Scientist: The target is a desulfoferrodoxin ferrous iron-binding domain-containing protein from Bacteroidota.

Target sequence: MKKIILPFIFLTLFALASKADPAKKVNLIYKSDTLSIEIVHPVKNANDHYIDLIIVLIDDKEFKTYKPKKQTNINAELMKIVIPKLKKGSEIVVKTRCNQFGNKNGSLDVQ

Starting antibody Fv, numbered sequentially along each chain: VH: EVQLLESGGGLVQPGGSLRLSCAASGFTVGKYYMSWVRQAPGKGLEWVSAISAGGGSTYYADSVKGRFTISRDNSKNTLYLQMNSLRAEDTAVYYCAKYYNGEYYWGQGTLVTVSS VL: DIQMTQSPSSLSASVGDRVTITCRASQSDDSFINWYQQKPGKAPKLLIYADFLRHSGVPSRFSGSGSGTDFTLTISSLQPEDFATYYCQQESYSAITTFGQGTKVEIK

The predicted pose of the binder on its target:
């Protein structure tokens, strides 16, 4: 095995072994009565490794729960939800869970 | 059908070693977060150790760190817990558990008794 | 490690009573609380996951509530089959999980 290839193989193997379980970030935008949710969750296979639970809370009350069976793509779970006429100052919390263990939340105060 | 069967428990003296096995069927061990949870007689549940899906990371409770090692053998579809430097307080029933989609699937447990 | 403090340690109640068990986490992180029922000689059975969601097949008399560091399991009308030990469990994003010490529910 050539020495030049060995450092590359080490970097590749090290990167593959250093994977994320939870989402890295949950980004929320509320505009025109629509909540856009981006759950940043890089995976190798969106059918095997995905966000399996998404809970949307408005002012600490359950609004809606989603149980995806696969991820939108290998980089993120993406969704848009129509939530009419939220008052300025309402708090939106989105709680998320990876099917392979790990939790990550995002929050937003409505402007 | 998901099944988990623990084995390798028994009586051992303080300072001794045991290796617990968890034979899995109905799923591939290496694709799931797997854990060991113990319960001392008459006591509550205590999480002991876990291994991530794909095996990239291992985790240990402070009470066992440095003494116990979790591992798996994908060719035998088996999870292991190597227990060294055993103490009386390690006496418990040890459960193997699989995590997927918010669900824990438990084995029947294997008893480890550490007594002089 | 995060500490989960469960109370009471035990309680006695009659069939039909409302039972409330509480669990307090030492930290308010991105986490979910699960609740388990365990009968002697048996593995724990999941009742409530993700703070308040009822597991499939669990009777509606079981409910979970709470947020932040304080969580509650409620049995609205205790049945004879509900005497057992109940545990809360914290699932964190750090792959570490912690159980409360348990609450033994005795009928009568």
């Amino acid at each position: 095995m050539k020495k030049i290839i060995l450092p590359f193989i080490f970097l590749t193997l090290f990167a593959l072994a250093s994977k994320a379980d939870p989402a890295k970030k949950v980004n929320l935008i509320y505009k025109s009565d629509t909540l856009s949710i981006e759950i940043v969750h890089p995976v190798k296979n969106a059918n095997d490794h995905y966000i399996d639970l998404i809970i949307v809370l408005i002012d600490d009350k359950e609004f809606k729960t989603y149980k995806p069976k696969k991820q939108t793509n290998i980089n993120a779970e993406l969704m848009k939800i129509v939530i009419p006429k939220l008052k300025k100052g309402s708090e939106i919390v989105v709680k998320t869970r990876c099917n392979q263990f790990g939790n990550k939340n995002g929050s937003l105060d409505v402007q | 059908e998901v099944q988990l069967l623990e084995s390798g428990g028994g009586l051992v003296q303080p300072g001794g070693s045991l290796r617990l096995s968890c034979a899995a069927s109905g799923f591939t061990v290496g694709k799931y977060y797997m854990s060991w949870v113990r319960q001392a007689p008459g006591k509550g549940l205590e999480w002991v150790s876990a291994i991530s899906a794909g095996g990239g990371s291992t985790y240990y409770a402070d009470s066992v760190k440095g003494r116990f090692t979790i591992s798996r053998d994908n060719s035998k579809n088996t999870l292991y817990l190597q227990m060294n430097s055993l103490r009386a307080e390690d006496t418990a029933v040890y459960y193997c558990a699989k995590y997927y989609n918010g669900e824990y699937y438990w084995g029947q447990g294997t008893l480890v008794t550490v007594s002089s | 490690d995060i500490q989960m403090t469960q109370s009471p340690s035990s309680l006695s109640a009659s069939v039909g009573d409302r039972v409330t068990i509480t669990c307090r986490a030492s930290q308010s992180d991105d986490s979910f609380i699960n609740w388990y029922q365990q009968k002697p000689g048996k593995a724990p059975k999941l009742l409530i996951y993700a703070d308040f969601l009822r597991h499939s097949g669990v009777p509606s008399r079981f409910s979970g509530s709470g947020s932040g560091t304080d969580f509650t399991l409620t049995i609205s009308s205790l049945q004879p089959e509900d005497f057992a030990t109940y545990y809360c469990q914290q699932e964190s994003y750090s792959a570490i999980t912690t159980f409360g010490q348990g609450t033994k529910v005795e009928i009568k």

All structures and binding outcomes here are computed predictions, not measurements.

Does L:S31I, in the light chain's CDR-L1, strengthen or weaken the complex?

Colleague: It is predicted to strengthen it, so this mutant becomes the incumbent. Serine only grazes the target's K95 and N103, whereas the isoleucine's backbone hydrogen-bonds to K95. L:D30 shifts its packing from N105 to N103, and on the heavy chain H:Y59 gains contacts with the target's S18 and K19. The benefit may come from how the loop settles.

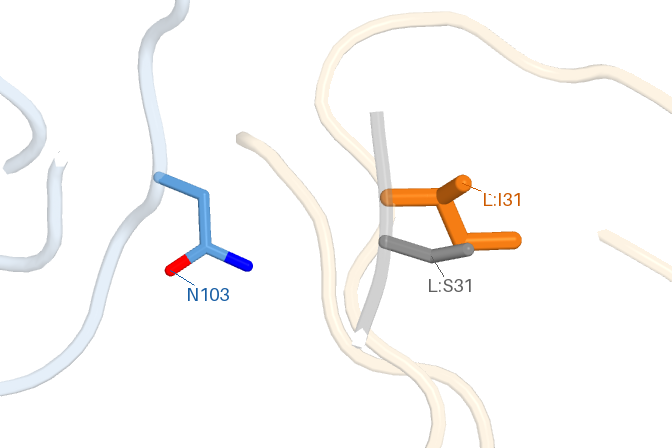
L:S31I near N103, with the old side chain gray, the new one orange and the target blue. Only one of the repeated predictions is pictured each time, with dashes for its possible hydrogen bonds; the text goes by what most predictions agree on, which may be fewer bonds.

Scientist: Is L:E91Q, in CDR-L3, favourable or unfavourable for binding?

Colleague: Unfavourable, by prediction. Glutamine keeps the backbone hydrogen bond to N103 but loses glutamate's packing against F101. L:F32 also leaves I55, and H:Y59 leaves S18. The shapes are similar, so the negative charge may matter on this lysine- and arginine-bearing surface.

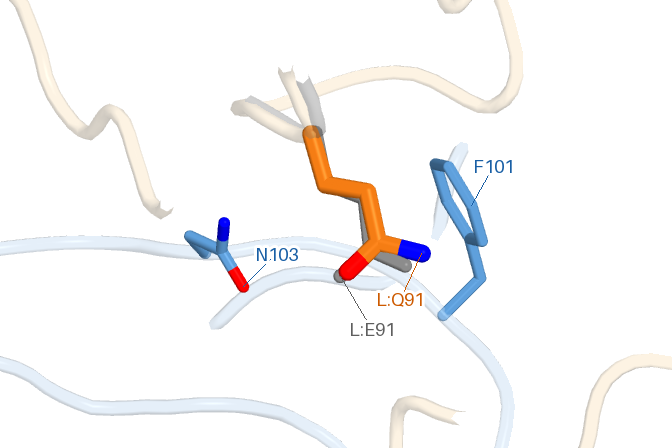
L:E91Q with target F101 and N103.

Scientist: True or false: H:Y104N, in CDR-H3, binds less tightly than the incumbent.

Colleague: True, its predicted binding is far weaker. Tyrosine only brushes F101, and asparagine makes no lasting target contact. L:E91 gains a salt bridge to R97, but H:N101 loses its backbone bond to that arginine and L:L53 parts from the target's L53. The ring probably supports the surrounding loops.

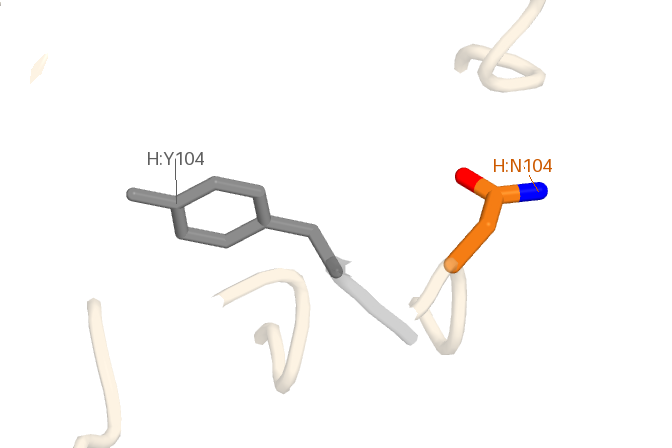
H:Y104N, with the old binder laid onto the new pose and no target residue close enough to draw.

Scientist: Does L:I96Q, in CDR-L3, leave binding better or worse?

Colleague: Neither; modelled binding is about equal, and the incumbent stays. Isoleucine's faint touch on S18 disappears, along with the contacts of H:Y59 with S18 and K19 and of L:A95 with A20. New packing of H:Y33 on Q100 and H:Y99 on R97 may compensate.

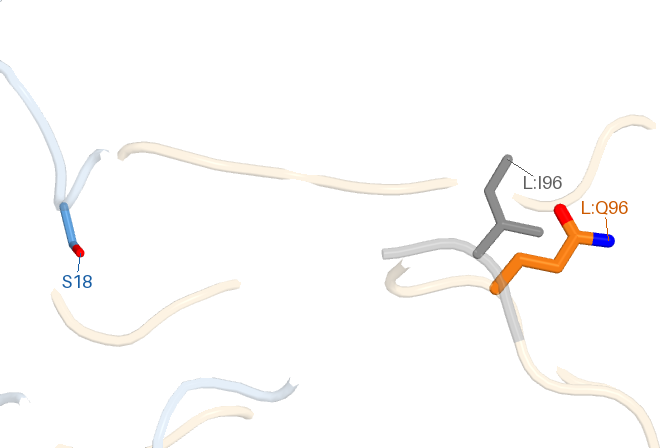
L:I96Q with target S18.

Scientist: Is H:Y99S, in CDR-H3, an improvement or a regression?

Colleague: A large predicted regression. Tyrosine lies against Q100 and F101, while serine offers only a hydrogen bond to R97. Salt bridges form from H:E103 to K67 and from L:E91 to R97, but H:N101 loses its R97 bond. These polar gains apparently cannot replace a broad ring covering the target's phenylalanine.

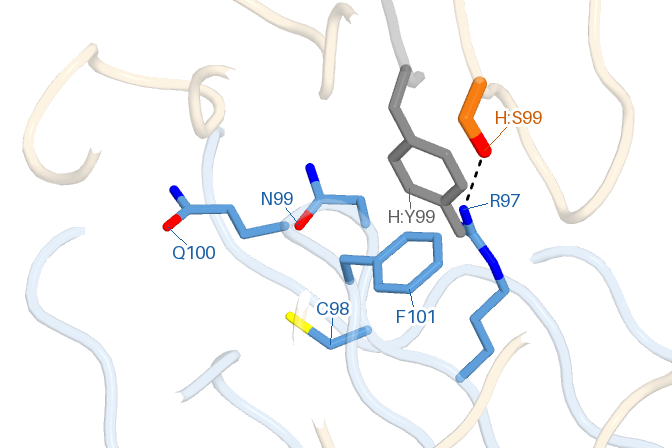
H:Y99S with target R97 through F101.

Scientist: I need a binder at least as good as the incumbent. Does H:Y100S, next along the loop, clear that bar?

Colleague: Yes, it is predicted to surpass it, and it becomes the incumbent. Tyrosine skims the target's Y50 and N99; serine skims only N99. No new contact explains the gain, though shedding a bulky, little-used ring may ease the loop's fit.

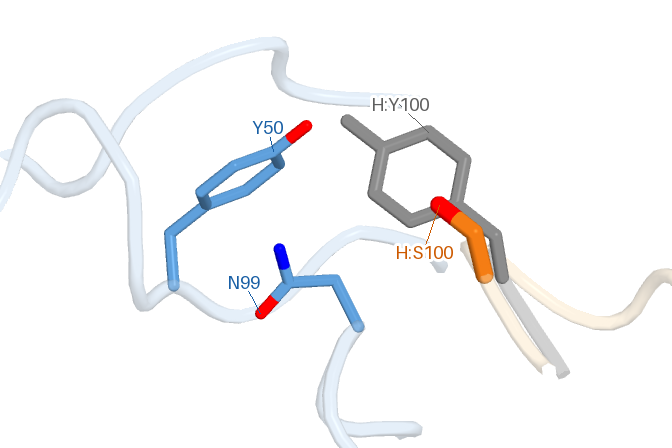
H:Y100S with target Y50 and N99.

Scientist: Does the reversion L:I31S strengthen or weaken the complex?

Colleague: It weakens the modelled complex, so isoleucine stays. Serine makes the same backbone bond to K95 here, so that bond cannot explain the preference. L:D30 and L:S92 lose their hold on N103, although L:D30 gains packing on N105 and L:Y93 on P22. Isoleucine may help align its neighbours with the target strand carrying N103.

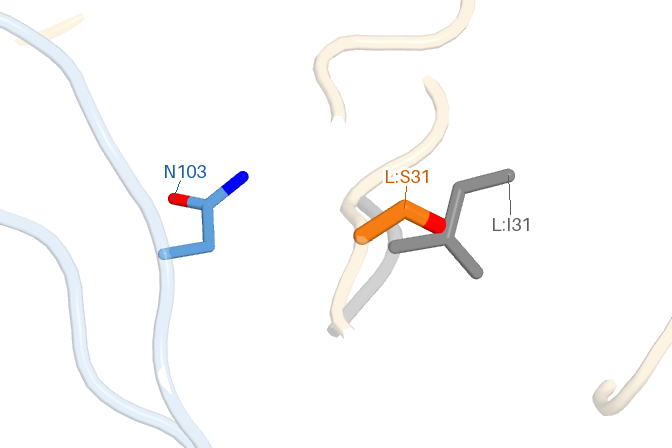
L:I31S with target N103.

Scientist: Is L:L53V, in CDR-L2, favourable or unfavourable?

Colleague: Strongly unfavourable in the prediction. Leucine rests on the target's L53, whereas the shorter valine only grazes I55 and T65. Despite some gains elsewhere, H:N101 loses its hydrogen bond to Y50, and L:S94 and L:A95 lose theirs to S18. Leucine's reach to this hydrophobic patch seems to steady the whole pose.

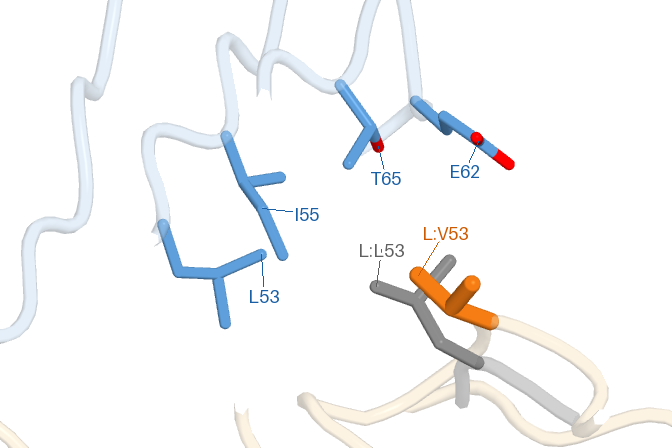
L:L53V with target L53, I55, E62 and T65.

Scientist: True or false: L:Y93I, in CDR-L3, binds less tightly than the incumbent.

Colleague: True, it is expected to bind much less tightly. Isoleucine packs against P22 but gives up the backbone-to-backbone hydrogen bond with A20. Its branching close to the main chain may disfavour the shape that bond requires.

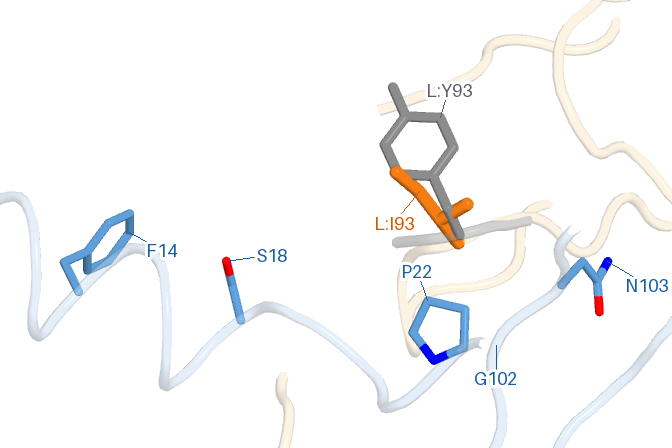
L:Y93I with target F14, S18, P22, G102 and N103.

Scientist: Does L:Y93R leave binding better or worse?

Colleague: Much worse, as modelled. The A20 bond is lost again, and arginine's positive charge sits near the target's K104, where repulsion is likely. H:Y99 gains packing on R97, while H:N101 trades its bond to Y50 for one to D52.

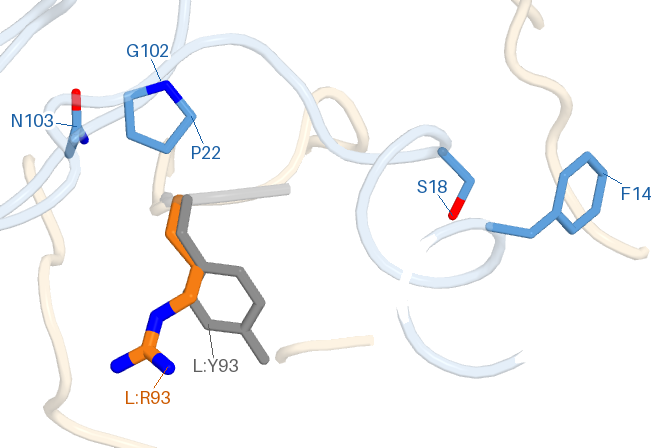
L:Y93R with target F14, S18, P22, G102 and N103.

Scientist: Is H:Y33F, in CDR-H1, an improvement or a regression?

Colleague: Neither; it is predicted to perform on par, and tyrosine stays. Both rings pack against F101, so the hydroxyl appears dispensable.

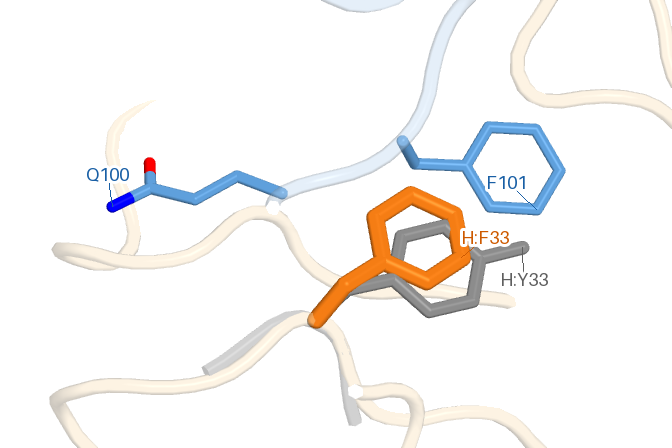
H:Y33F with target Q100 and F101.

Scientist: Does H:Y104F at least equal the incumbent?

Colleague: Yes, it matches it in predicted binding, without replacing it. Phenylalanine sits against F101, which tyrosine only brushes. Set beside the asparagine mutant, this suggests that the ring matters here and the hydroxyl does not.

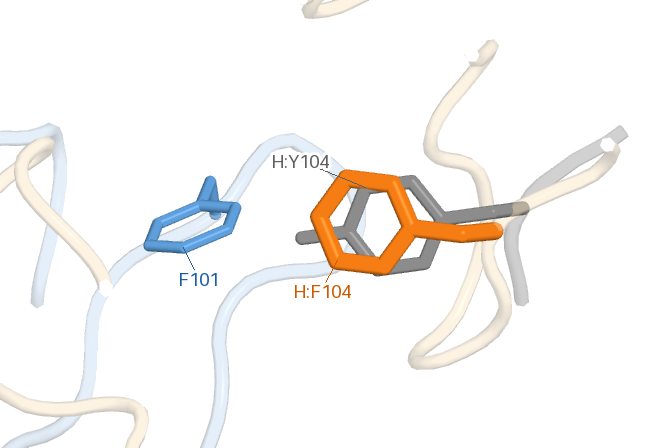
H:Y104F with target F101.

Scientist: Does L:D30S, in CDR-L1, strengthen or weaken the complex?

Colleague: It does neither in the model, so aspartate stays. Serine drops a backbone bond to N103 but still packs on N103 and K104 and hydrogen-bonds to the N105 backbone. A small polar group seems sufficient, charged or not.

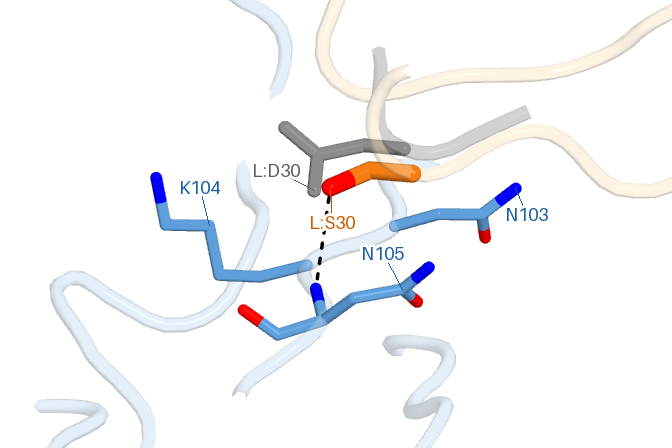
L:D30S with target N103, K104 and N105.

Scientist: Is L:F52I, in CDR-L2, favourable or unfavourable?

Colleague: Very unfavourable for predicted binding. Phenylalanine spans I55, L57 and E62 on the target's strands, but isoleucine reaches only E62, and L:F32 also slips off I55. Extra packing by H:Y59 and H:Y99 does not make up the loss. Hydrophobicity alone seems insufficient without the ring's breadth.

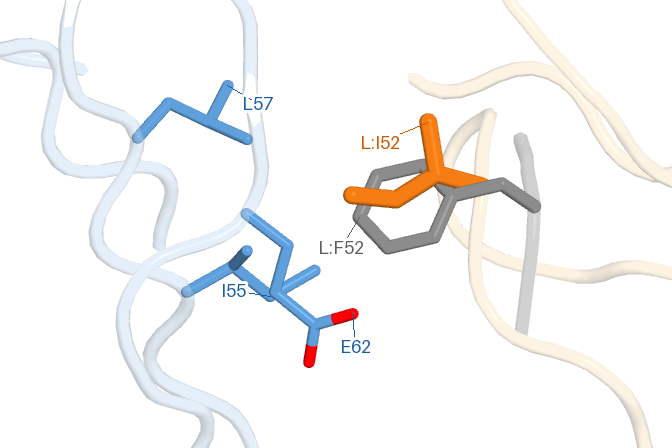
L:F52I with target I55, L57 and E62.

Scientist: True or false: H:Y33Q binds less tightly than the incumbent.

Colleague: True, it is computed to bind less tightly. Glutamine still touches F101, but H:Y99 no longer does, and the bonds from H:N101 to Y50 and from L:Y93 to A20 vanish. H:Y104 picks up R97 and L:A95 picks up F101. Since phenylalanine is tolerated, a ring here probably organises the packing around F101.

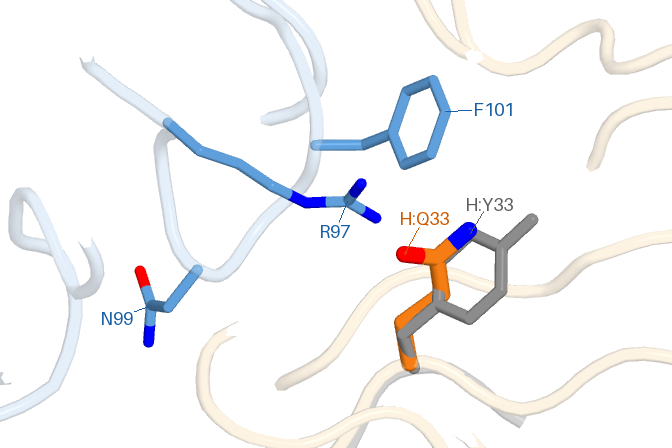
H:Y33Q with target R97, N99 and F101, the old binder laid onto the new pose.

Scientist: Does L:Y93S leave binding better or worse?

Colleague: Better, by prediction, and it becomes the incumbent. Serine keeps tyrosine's backbone bond with A20 and adds packing on P22. Isoleucine also reaches P22, but both it and arginine lose A20, so preserving that bond looks like the requirement. Small, uncharged serine manages both contacts.

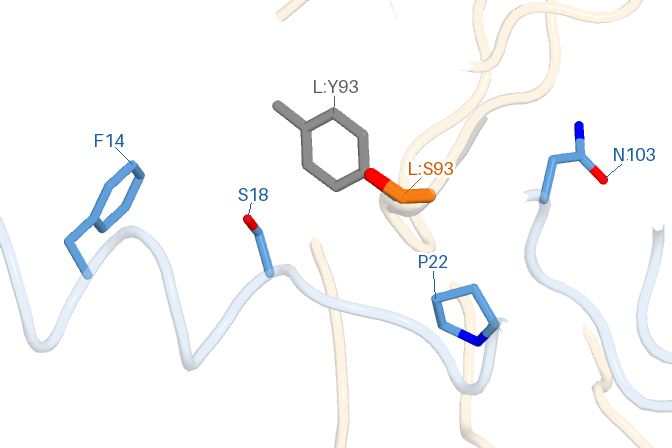
L:Y93S with target F14, S18, P22 and N103.

Scientist: Is L:E91R an improvement or a regression?

Colleague: A large regression in modelled binding. Arginine keeps both the F101 packing and the backbone bond to N103, so the direct contacts don't explain it. Elsewhere, gains such as a salt bridge from L:D30 to K104 come with lost packing: H:A53 on Q100, L:D30 on N103 and L:F32 on the target's L53. Removing the charge hurts and reversing it hurts badly, which suggests an acid suits this spot, perhaps because R97 is nearby.

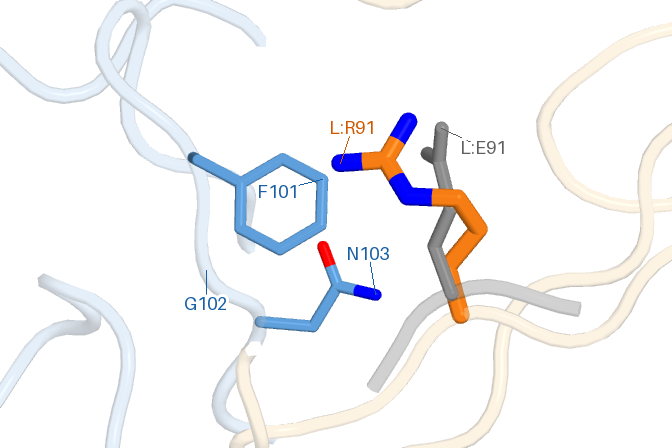
L:E91R with target F101, G102 and N103.

Scientist: Which design is best overall?

Colleague: The one carrying L:S31I/L:Y93S/H:Y100S. Its predicted binding is far better than the starting design's, and its interface is modelled with confidence.

Final sequence: VH: EVQLLESGGGLVQPGGSLRLSCAASGFTVGKYYMSWVRQAPGKGLEWVSAISAGGGSTYYADSVKGRFTISRDNSKNTLYLQMNSLRAEDTAVYYCAKYSNGEYYWGQGTLVTVSS VL: DIQMTQSPSSLSASVGDRVTITCRASQSDDIFINWYQQKPGKAPKLLIYADFLRHSGVPSRFSGSGSGTDFTLTISSLQPEDFATYYCQQESSSAITTFGQGTKVEIK

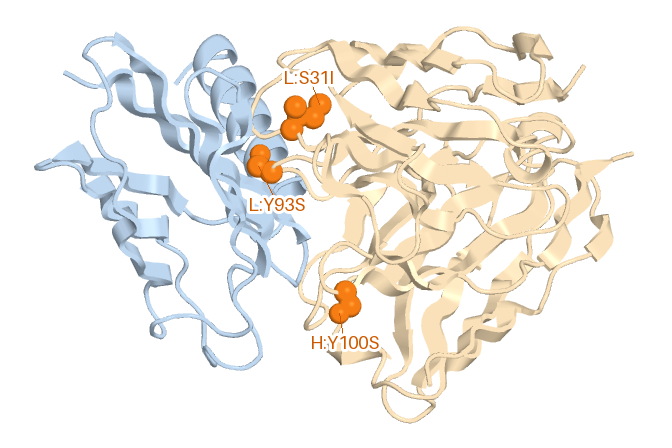
The whole final complex, with the target pale blue, the binder pale orange and the side chains that differ from the start as orange spheres.

Scientist: What does this target want from a binder?

Colleague: The predictions favour hydrophobic cover in two places. Around the target's F101, they favour tyrosine at H:99 and either tyrosine or phenylalanine at H:33 and H:104. Over its L53, I55 and L57, they favour the broad ring of L:F52 and the reach of L:L53, alongside L:F32.

Polar contacts surround these patches. H:N101 bonds to Y50, D52, R97 and N99, and L:D51 pairs with K95, though neither is varied here. CDR-L3 makes backbone bonds to S18, A20 and N103. The preferred supporting residues are glutamate at L:91, isoleucine at L:31, and serine at L:93 and H:100, while L:30 and L:96 tolerate the polar swaps tried.

The predictions disfavour replacing the key rings with polar side chains, shrinking the CDR-L2 hydrophobes, placing arginine at L:91 or L:93, and breaking the backbone bond to A20. A new salt bridge is no guarantee of progress, since several of the weakest predicted binders gain one.